# Interface swaps in a nanobody designed against a PTS glucose transporter subunit

Target, from the PTS glucose transporter subunit IIABC of Erysipelotrichales: MDFKVNTRVKEVGSDAIGFVKENMILFFGDMAPEDLRQYCFILNSHELYEEIQSGDLLSIDGYVYTIEEVGSVANENFKNLGHITLHFQYDESEILGGSIYLKEPLTHELHKDSIIAVKSASMQDKS

Starting nanobody: QVQLQESGGGLVQPGGSLRLSCAASGTGTNLFFMGWYRQAPGKERELVASIVRERMIKYAESVEGRFTISRDNVKNTLYLQMNSLKPEDTAMYYCRDLETLSWGQGTQVTVSS

A model of the two together, with the target as the first chain:
Amino acid sequence: MDFKVNTRVKEVGSDAIGFVKENMILFFGDMAPEDLRQYCFILNSHELYEEIQSGDLLSIDGYVYTIEEVGSVANENFKNLGHITLHFQYDESEILGGSIYLKEPLTHELHKDSIIAVKSASMQDKS
Amino acid sequence: QVQLQESGGGLVQPGGSLRLSCAASGTGTNLFFMGWYRQAPGKERELVASIVRERMIKYAESVEGRFTISRDNVKNTLYLQMNSLKPEDTAMYYCRDLETLSWGQGTQVTVSS
């Protein structure tokens, strides 16, 4: 298994774009309560085959981002509920518990059917 | 870890006001994405207000115009100002960090004539 995460966006909440303007993406699994769905990109699945760690690579539709920091409950919330917050262009030392932090700025728009994947950096060394 | 502690609940007459407070402590939160929930007897817990930073504020239809969510970054405290209270606002009120999904302990609000 090459992926720690391999999923896709099933739905885009009505306010999810508002978080993108703040350099953030909120994910939630399809069990998301109605009151939280509006803020999130809803994932069709949330299997976590191995814990996400600093140094891992996140890809969104083939665009690759480096994971710098992982919050203390991020893996647990993703595994159980598909809930995790992405912060792009990270340059701050303090981290939030439910979040992962990405070095690079977000460079494209997410949409329904966007592909989300996480792999360890060693698995990306083929080039 | 995030620790959330509500206070400010109590007994109030219809038409009255209360201000709830939620003090946050521990690591992993800065009140970035917060909500107030309530649970009336025999009902499911429902979101009544949410806030992202100082900007994206939302209210349940049943409380809009009467309740105001706010935060004080210096005190690391979330507030819910509740005005024009009605008997149907009677519930246990909880704050929640919507980024970590952590709950507070709850504070009882009872609106009774």
């Amino acid at each position: 298994m090459d992926f720690k995460v391999n999923t896709r966006v099933k739905e885009v909440g009505s306010d999810a774009i508002g978080f993108v303007k703040e350099n953030m993406i909120l994910f939630f699994g399809d069990m998301a309560p109605e009151d939280l769905r509006q803020y999130c990109f809803i994932l069709n699945s949330h299997e976590l085959y191995e814990e996400i760690q600093s140094g891992d690579l996140l890809s969104i539709d083939g665009y690759v981002y480096t994971i710098e920091e992982v919050g203390s409950v991020a893996n647990e919330n993703f595994k159980n509920l598909g809930h995790i917050t992405l912060h792009f262009q990270y340059d701050e030392s303090e981290i939030l518990g439910g979040s992962i932090y990405l070095k690079e700025p977000l460079t494209h728009e997410l949409h329904k059917d966007s592909i989300i994947a996480v792999k360890s950096a060693s698995m990306q060394d083929k080039s | 870890q995030v620790q959330l502690q509500e206070s400010g609940g109590g007994l109030v007459q219809p038409g009255g006001s209360l201000r709830l407070s939620c003090a946050a402590s521990g690591t992993g939160t800065n009140l970035f994405f917060m909500g107030w929930y309530r649970q009336a007897p025999g009902k499911e817990r429902e979101l009544v207000a949410s806030i992202v930073r100082e900007r994206m504020i939302k209210y349940a239809e049943s409380v809009e115009g009467r309740f105001t969510i706010s935060r004080d970054n210096v005190k690391n405290t979330l507030y819910l100002q509740m005005n024009s209270l009605k008997p149907e606002d009677t519930a246990m009120y909880y704050c929640r960090d919507l980024e970590t999904l952590s709950w507070g302990q709850g504070t009882q609000v009872t609106v009774s004539s």

All structures and binding effects described here were computed, and none was measured. Numbering is sequential along each chain and follows no antibody scheme. Target residues are labelled as such; all others belong to the nanobody.

The site combined a helical face with neighbouring strands and loops. Target F19, M24, L26 and Y39 offered a largely hydrophobic patch to CDR1 and CDR2, while acidic target D15 and E22 paired with basic CDR2 residues. Framework Y37 and L47 met target D35. CDR3 lay against target L36, H83 and the L96–S99 segment, which CDR1 also reached. Each step was made on the running best, initially the starting nanobody, and compared with it.

## 1. V52I+L98I

V52I+L98I was predicted to weaken binding and was dropped. I52 in CDR2 still rested on target F19, and I98 in CDR3 still met target L36 and bonded through its backbone to target H83. L101 gained target F28, but M56 lost target Y39 and K58 lost target Q38, suggesting that even conservative changes of shape could unsettle nearby packing.

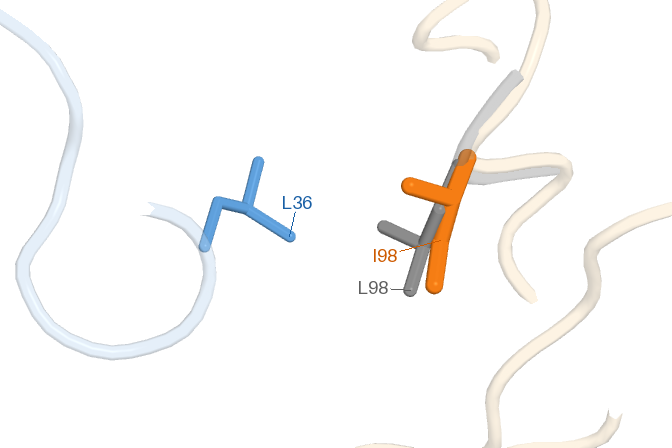
L98I beside target L36, with the old side chain in gray, the new one in orange and the target in blue. Dashes in these pictures mark polar contacts in a single prediction; the text counts only contacts that most of the models share.

## 2. E99H+L101K

With E99H+L101K, predicted binding weakened greatly, and the pair was discarded. In CDR3, E99 had hydrogen-bonded to target G98 and S99, and L101 had leaned on target H83. The variant could not be placed reliably, leaving its contacts unknown. A rigid ring at 99 or a positive charge at 101 may have fitted poorly.

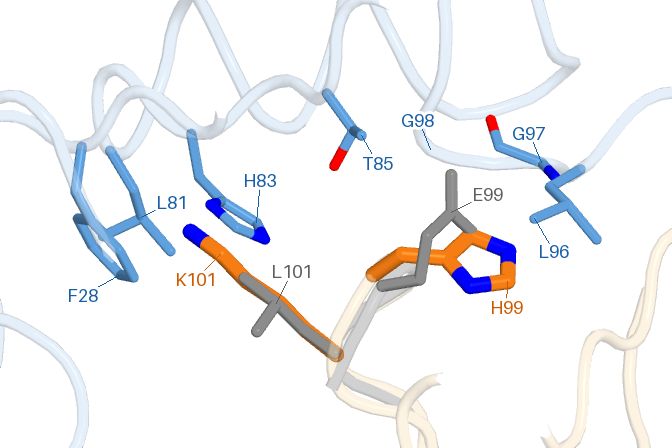
E99H+L101K overlaid on the earlier pose, near target F28, H83, T85 and L96–G98.

## 3. R55S+M56I

The CDR2 swaps R55S+M56I weakened predicted binding and were not kept. Serine gave up the salt bridge from R55 to target E22. Whereas M56 had covered target F19 and Y39, the branched isoleucine only grazed the tyrosine, and K58 also lost target Q38. Reduced reach at either swapped position could have been responsible.

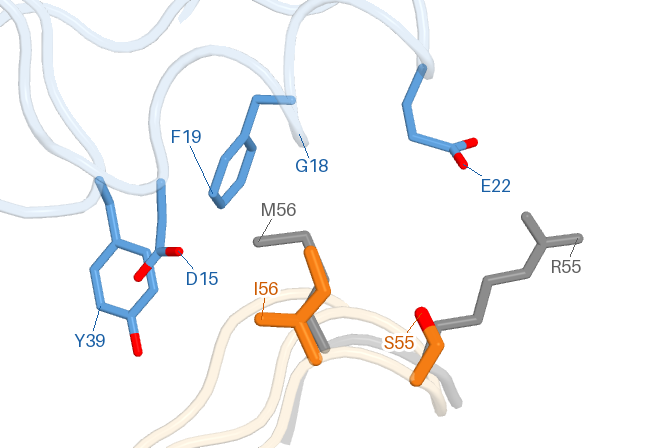
R55S+M56I with target D15, G18, F19, E22 and Y39.

## 4. N30V+R96M

N30V+R96M was set aside because it was predicted to weaken binding. V30 in CDR1 preserved the contact with target L96, while M96 in CDR3 lost the arginine's marginal touch on target L36. The backbone hydrogen bond between G28 and target G97 also disappeared, but none of these changes clearly explained the result.

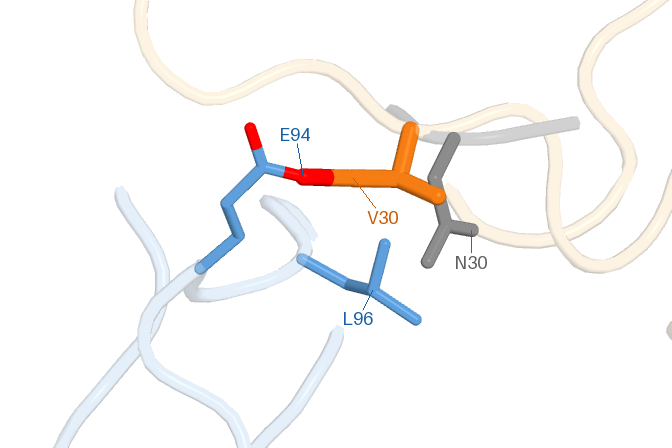
N30V beside target E94 and L96.

## 5. F32M+V52I

Modelled binding weakened with F32M+V52I, so the running best stood. F32 in CDR1 had lain against target M24 and L96, whereas M32 found no lasting partner. I52 added target Y39 to its contact with target F19, but F33 lost that tyrosine and K58 lost target Q38. New contacts from F33 and R53 to target M24 apparently did not compensate.

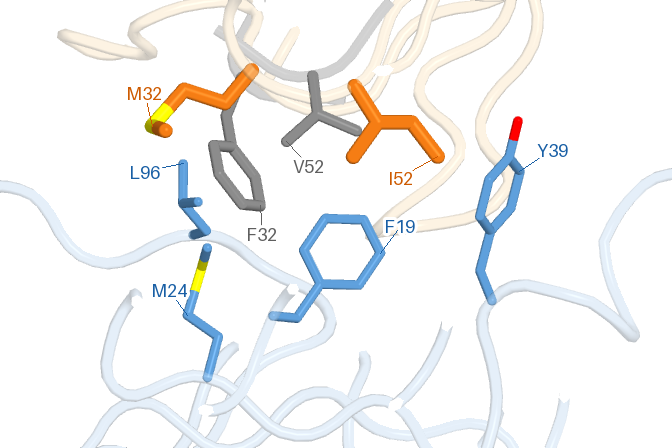
F32M+V52I with target F19, M24, Y39 and L96.

## 6. M56T

M56T alone was predicted to weaken binding sharply and was rejected. Threonine maintained none of the methionine's packing against target F19 and Y39. K58 also lost target Q38, and E99 its hydrogen bond to the backbone of target S99. A short, polar side chain was probably unable to cover this aromatic surface.

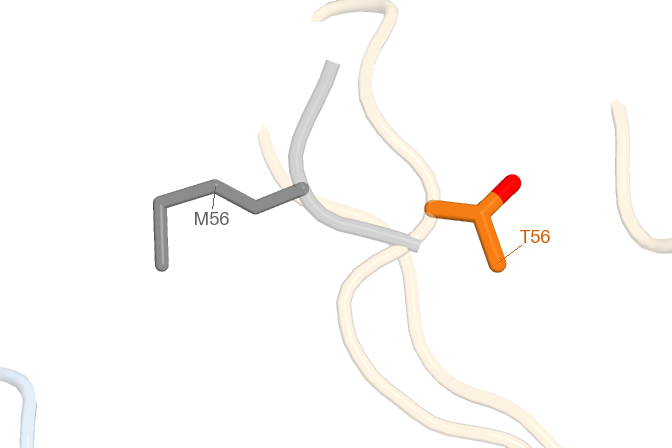
M56T with the old nanobody overlaid on the new pose and no target residue near enough to draw.

## 7. N30R

N30R left predicted binding about the same and was not adopted at this step. Unlike the asparagine, which had rested on target L96, the arginine made no persistent contact. The backbone bond from G28 to target G97 was lost too, suggesting that neither interaction was essential.

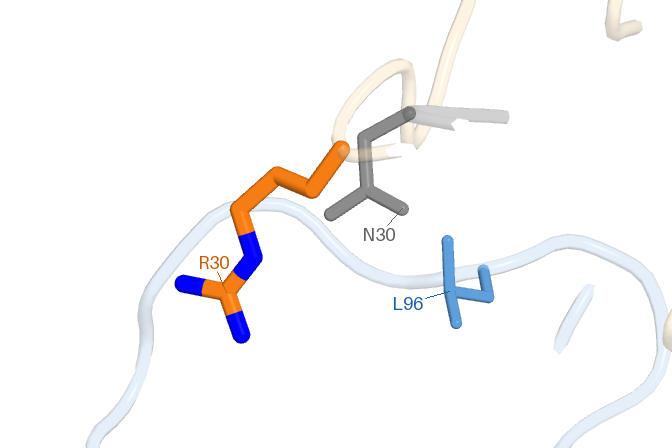
N30R beside target L96.

## 8. G28H+T100Q

G28H+T100Q was predicted to weaken binding and went no further. In CDR1, H28 exchanged the glycine's backbone bond to target G97 for hydrogen bonds to target E94 and I95 and packing along that loop. In CDR3, Q100 retained target N77 and G97 but lost the threonine's contact with target V73, while K58 lost target Q38. The added loop contacts thus brought no net benefit.

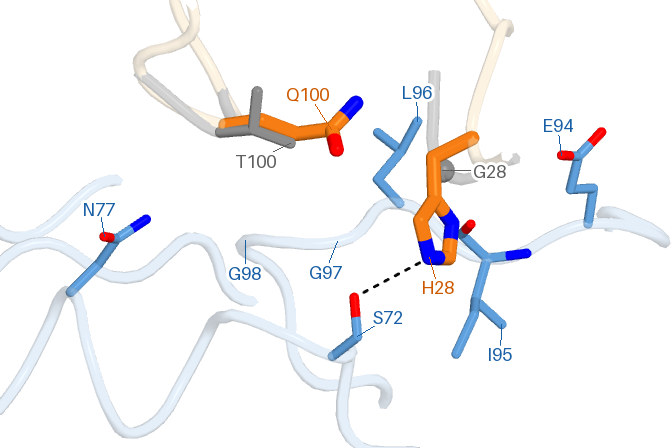
G28H+T100Q with target S72, N77 and E94–G98.

## 9. F33D

F33D severely weakened predicted binding and was discarded. This CDR1 phenylalanine had sat among target F19, L26 and Y39, and no dependable arrangement emerged for the aspartate variant. Removing the ring and presenting a charge to a hydrophobic patch was the likely cost.

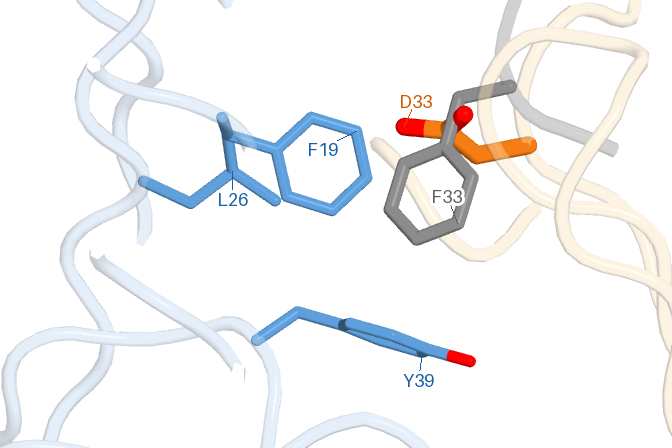
F33D with target F19, L26 and Y39.

## 10. R53G

The single CDR2 swap R53G was predicted to weaken binding greatly, so arginine stayed. Glycine lost the salt bridge to target E22 and offered no stable replacement. E99 traded its hydrogen bond to the backbone of target G98 for one to target T85, and K58 lost target Q38. Both lost charge pairing and a more flexible loop may have mattered.

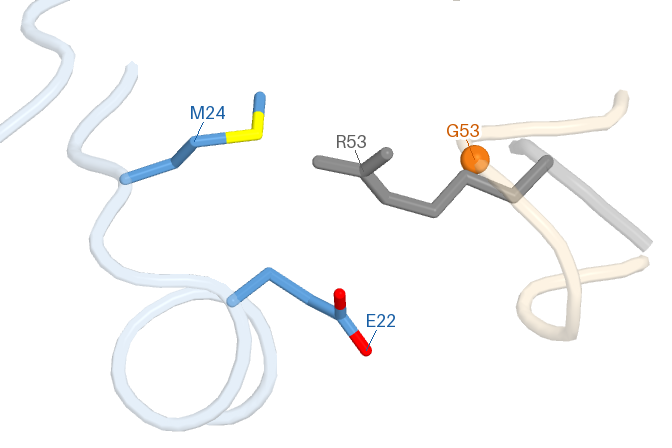
R53G beside target E22 and M24.

## 11. G28P+R53I

With G28P+R53I, computed binding weakened severely, and neither swap was kept. No trustworthy model of the complex was obtained. Isoleucine could not reproduce the salt bridge to target E22, consistent with step 10, although proline might also have distorted CDR1 where G28 had bonded to target G97.

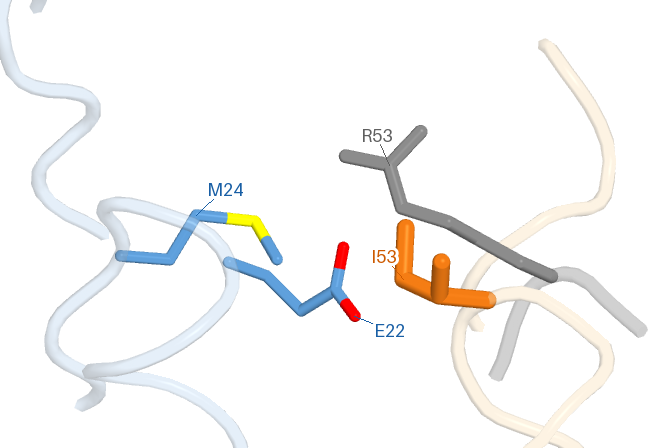
R53I overlaid on the earlier pose, beside target E22 and M24.

## 12. G28I+E99D

G28I+E99D made little difference to predicted binding, and the running best was unchanged. I28 lost the backbone bond to target G97 and merely brushed target E94. D99 remained against target L96 and G98, with hydrogen bonds to target H83, T85 and G97–S99, while M56 lost target Y39 and K58 lost target Q38. A shorter polar residue seemed tolerable at 99, though gains and losses may have cancelled.

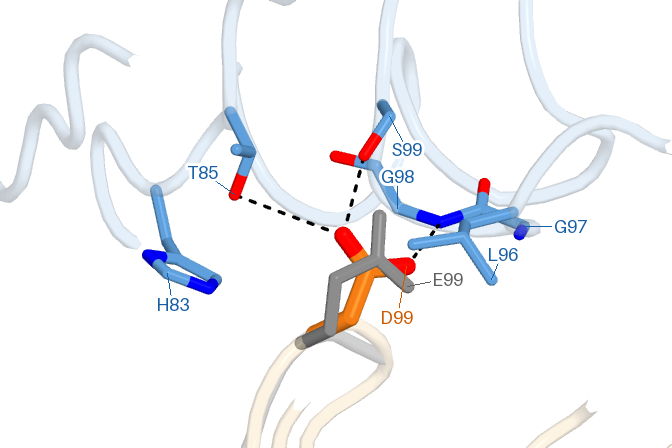
E99D with target H83, T85 and L96–S99.

## 13. T29L+F33L

The CDR1 pair T29L+F33L was predicted to weaken binding and was dropped. L29 lost the threonine's faint contacts with target E94 and L96. L33 only skimmed target L26 and missed target F19 and Y39, suggesting that leucine underfilled the ring's space. V52 gained target M24 and L101 gained target F28, but G28, L47 and R53 lost their respective links to target G97, D35 and E22.

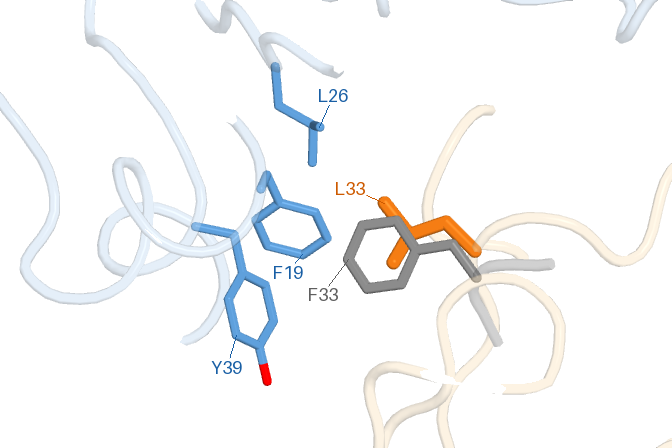
F33L with target F19, L26 and Y39.

## 14. N30R+L101M

N30R+L101M was predicted to strengthen binding and became the running best. R30 kept target L96 and now formed salt bridges with target E92 and E94. M101 retained the leucine's contact with target H83 and extended to target F28 and L36, the latter also gained by F33. Because N30R alone had been neutral, the flexible methionine was the likelier contributor, although the arginine's new contacts left room for a joint effect.

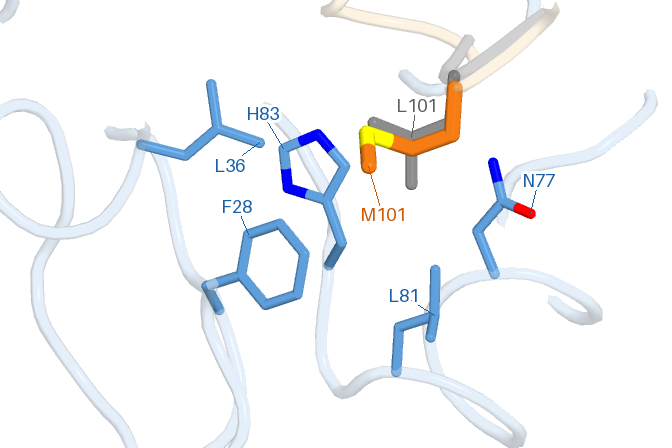
L101M with target F28, L36, N77, L81 and H83.

## 15. L98I+E99R

L98I+E99R weakened predicted binding by a large margin and was rejected. L98 had contacted target L36 and H83, and E99 had bonded to target H83, G98 and S99; the variant's placement was too uncertain for comparison. Together with step 2, this hinted that position 99 disfavoured bulky or basic residues, but L98I had also appeared in an unfavourable pair in step 1.

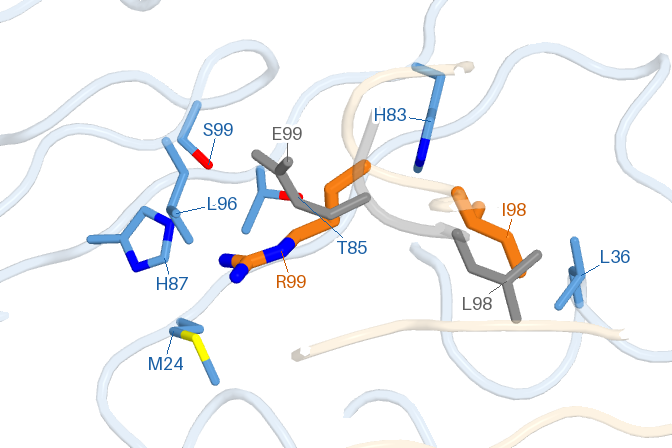
L98I+E99R with target M24, L36, H83, T85, H87, L96 and S99.

## 16. V52F+L98Y

Introducing V52F+L98Y was predicted to weaken binding, and both swaps were left behind. F52 spread from target F19 to target E22 and M24, whereas Y98 only repeated the leucine's contacts. Nearby, F33 gained target F19 as F32 lost it, and F33 also lost target L36. The larger rings may have crowded CDR1.

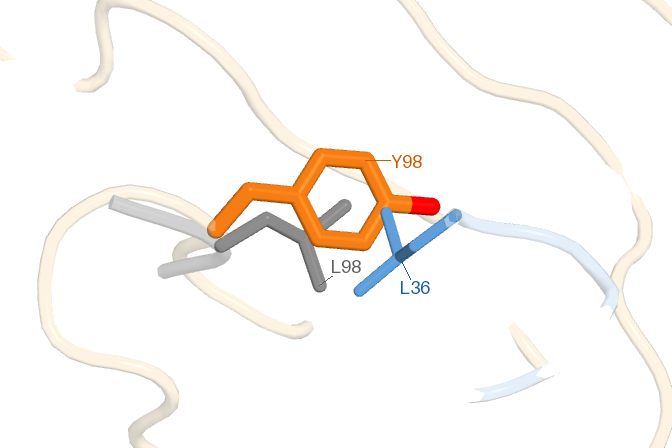
L98Y beside target L36.

## 17. R55V+E99A

R55V+E99A greatly weakened modelled binding and was not retained. V55 still touched target E22 but could not form the arginine's salt bridge. A99 lost the glutamate's hydrogen bonds and made only glancing contact with target N77, H83 and G98. Losing polar interactions probably mattered, though the share of each swap was unresolved.

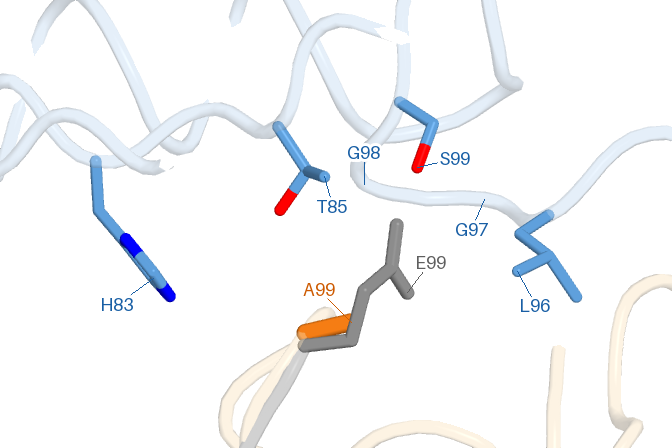
E99A with target H83, T85 and L96–S99.

## 18. F32M+S50H

With F32M+S50H, predicted binding strengthened, and both swaps joined the running best. M32 held target M24 and L96 but gave up the phenylalanine's contact with target F19. In CDR2, S50 had hydrogen-bonded only to target Y39; H50 bonded to and lay against both target D35 and Y39. Its polar ring plausibly filled this space better, especially as F32M had been part of an unfavourable pair in step 5, but neither swap was tested alone.

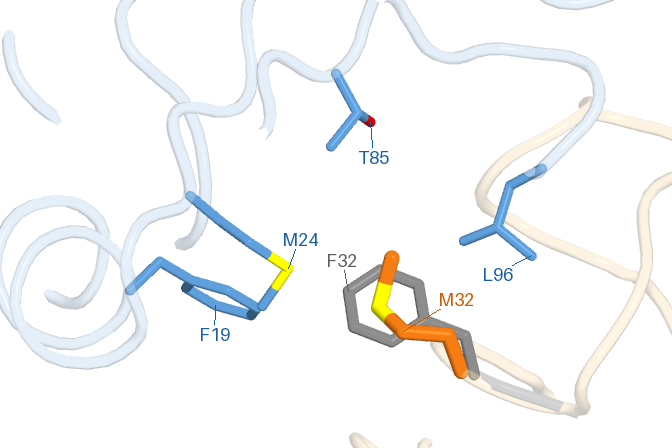
F32M with target F19, M24, T85 and L96.

## 19. E99N

E99N was predicted to strengthen binding and was carried forward. Asparagine kept the packing against target L96 and G98 and the hydrogen bonds to the target G98 backbone and target S99 side chain, but lost the bond to that serine's backbone. The contacts alone did not explain the gain. A compact, neutral amide may have been less costly to bury than glutamate or aspartate, while preserving bonds unavailable to alanine.

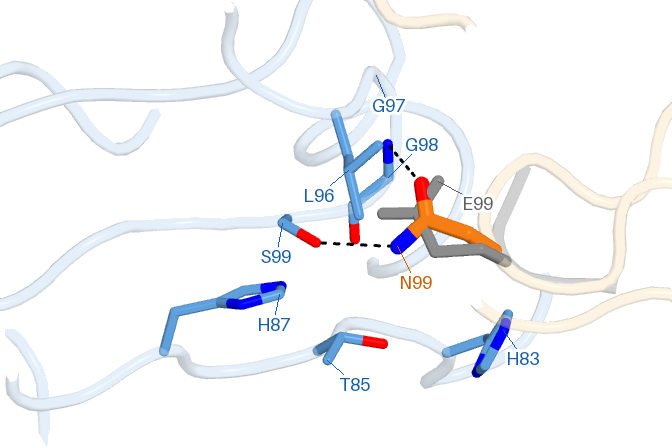
E99N with target H83, T85, H87 and L96–S99.

## The final design and the target's preferences

The overall best design carried N30R+F32M+S50H+E99N+L101M: QVQLQESGGGLVQPGGSLRLSCAASGTGTRLMFMGWYRQAPGKERELVAHIVRERMIKYAESVEGRFTISRDNVKNTLYLQMNSLKPEDTAMYYCRDLNTMSWGQGTQVTVSS

Together, these swaps were predicted to strengthen binding greatly over the starting nanobody, and the interface was modelled with confidence.

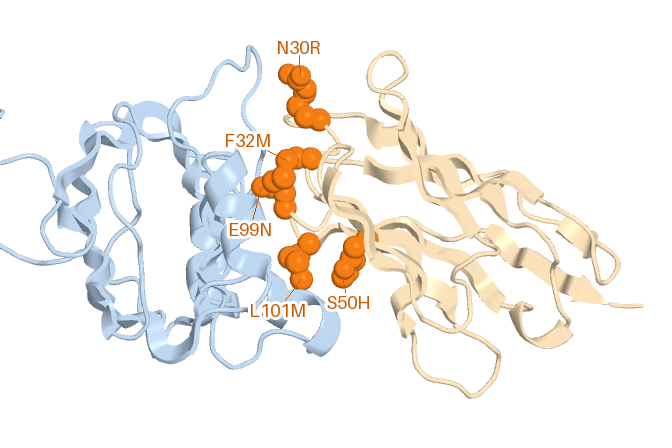
The whole final complex, with the target in pale blue, the nanobody in pale orange and side chains differing from the start as orange spheres.

The predictions favoured hydrophobic coverage of target F19 and Y39 by an aromatic ring at 33 and a long, flexible methionine at 56. Beside that patch, they favoured positive charge, with R53 and R55 facing target E22 and K58 facing target D15. Single swaps gave the clearest support for F33, M56 and R53, whereas R55 was changed only in pairs and K58 was never varied.

In CDR3, the preferred residue at 99 was a compact, neutral hydrogen-bonding partner for target G98 and S99. Paired swaps also supported methionine at 101, reaching target F28 and L36, and histidine at 50, bridging target D35 and Y39. The case for R30 and M32 was less clear, and the salt bridges of R30 were absent from the final model.

The predictions argued against small polar residues at 33 or 56 and against removing the arginine at 53. More tentatively, they disfavoured alanine or bulky, basic residues at 99, and replacing V52 and L98 with isoleucine or aromatic rings. Overall, they favoured side chains matched to the local shape and polarity over those that merely added contacts.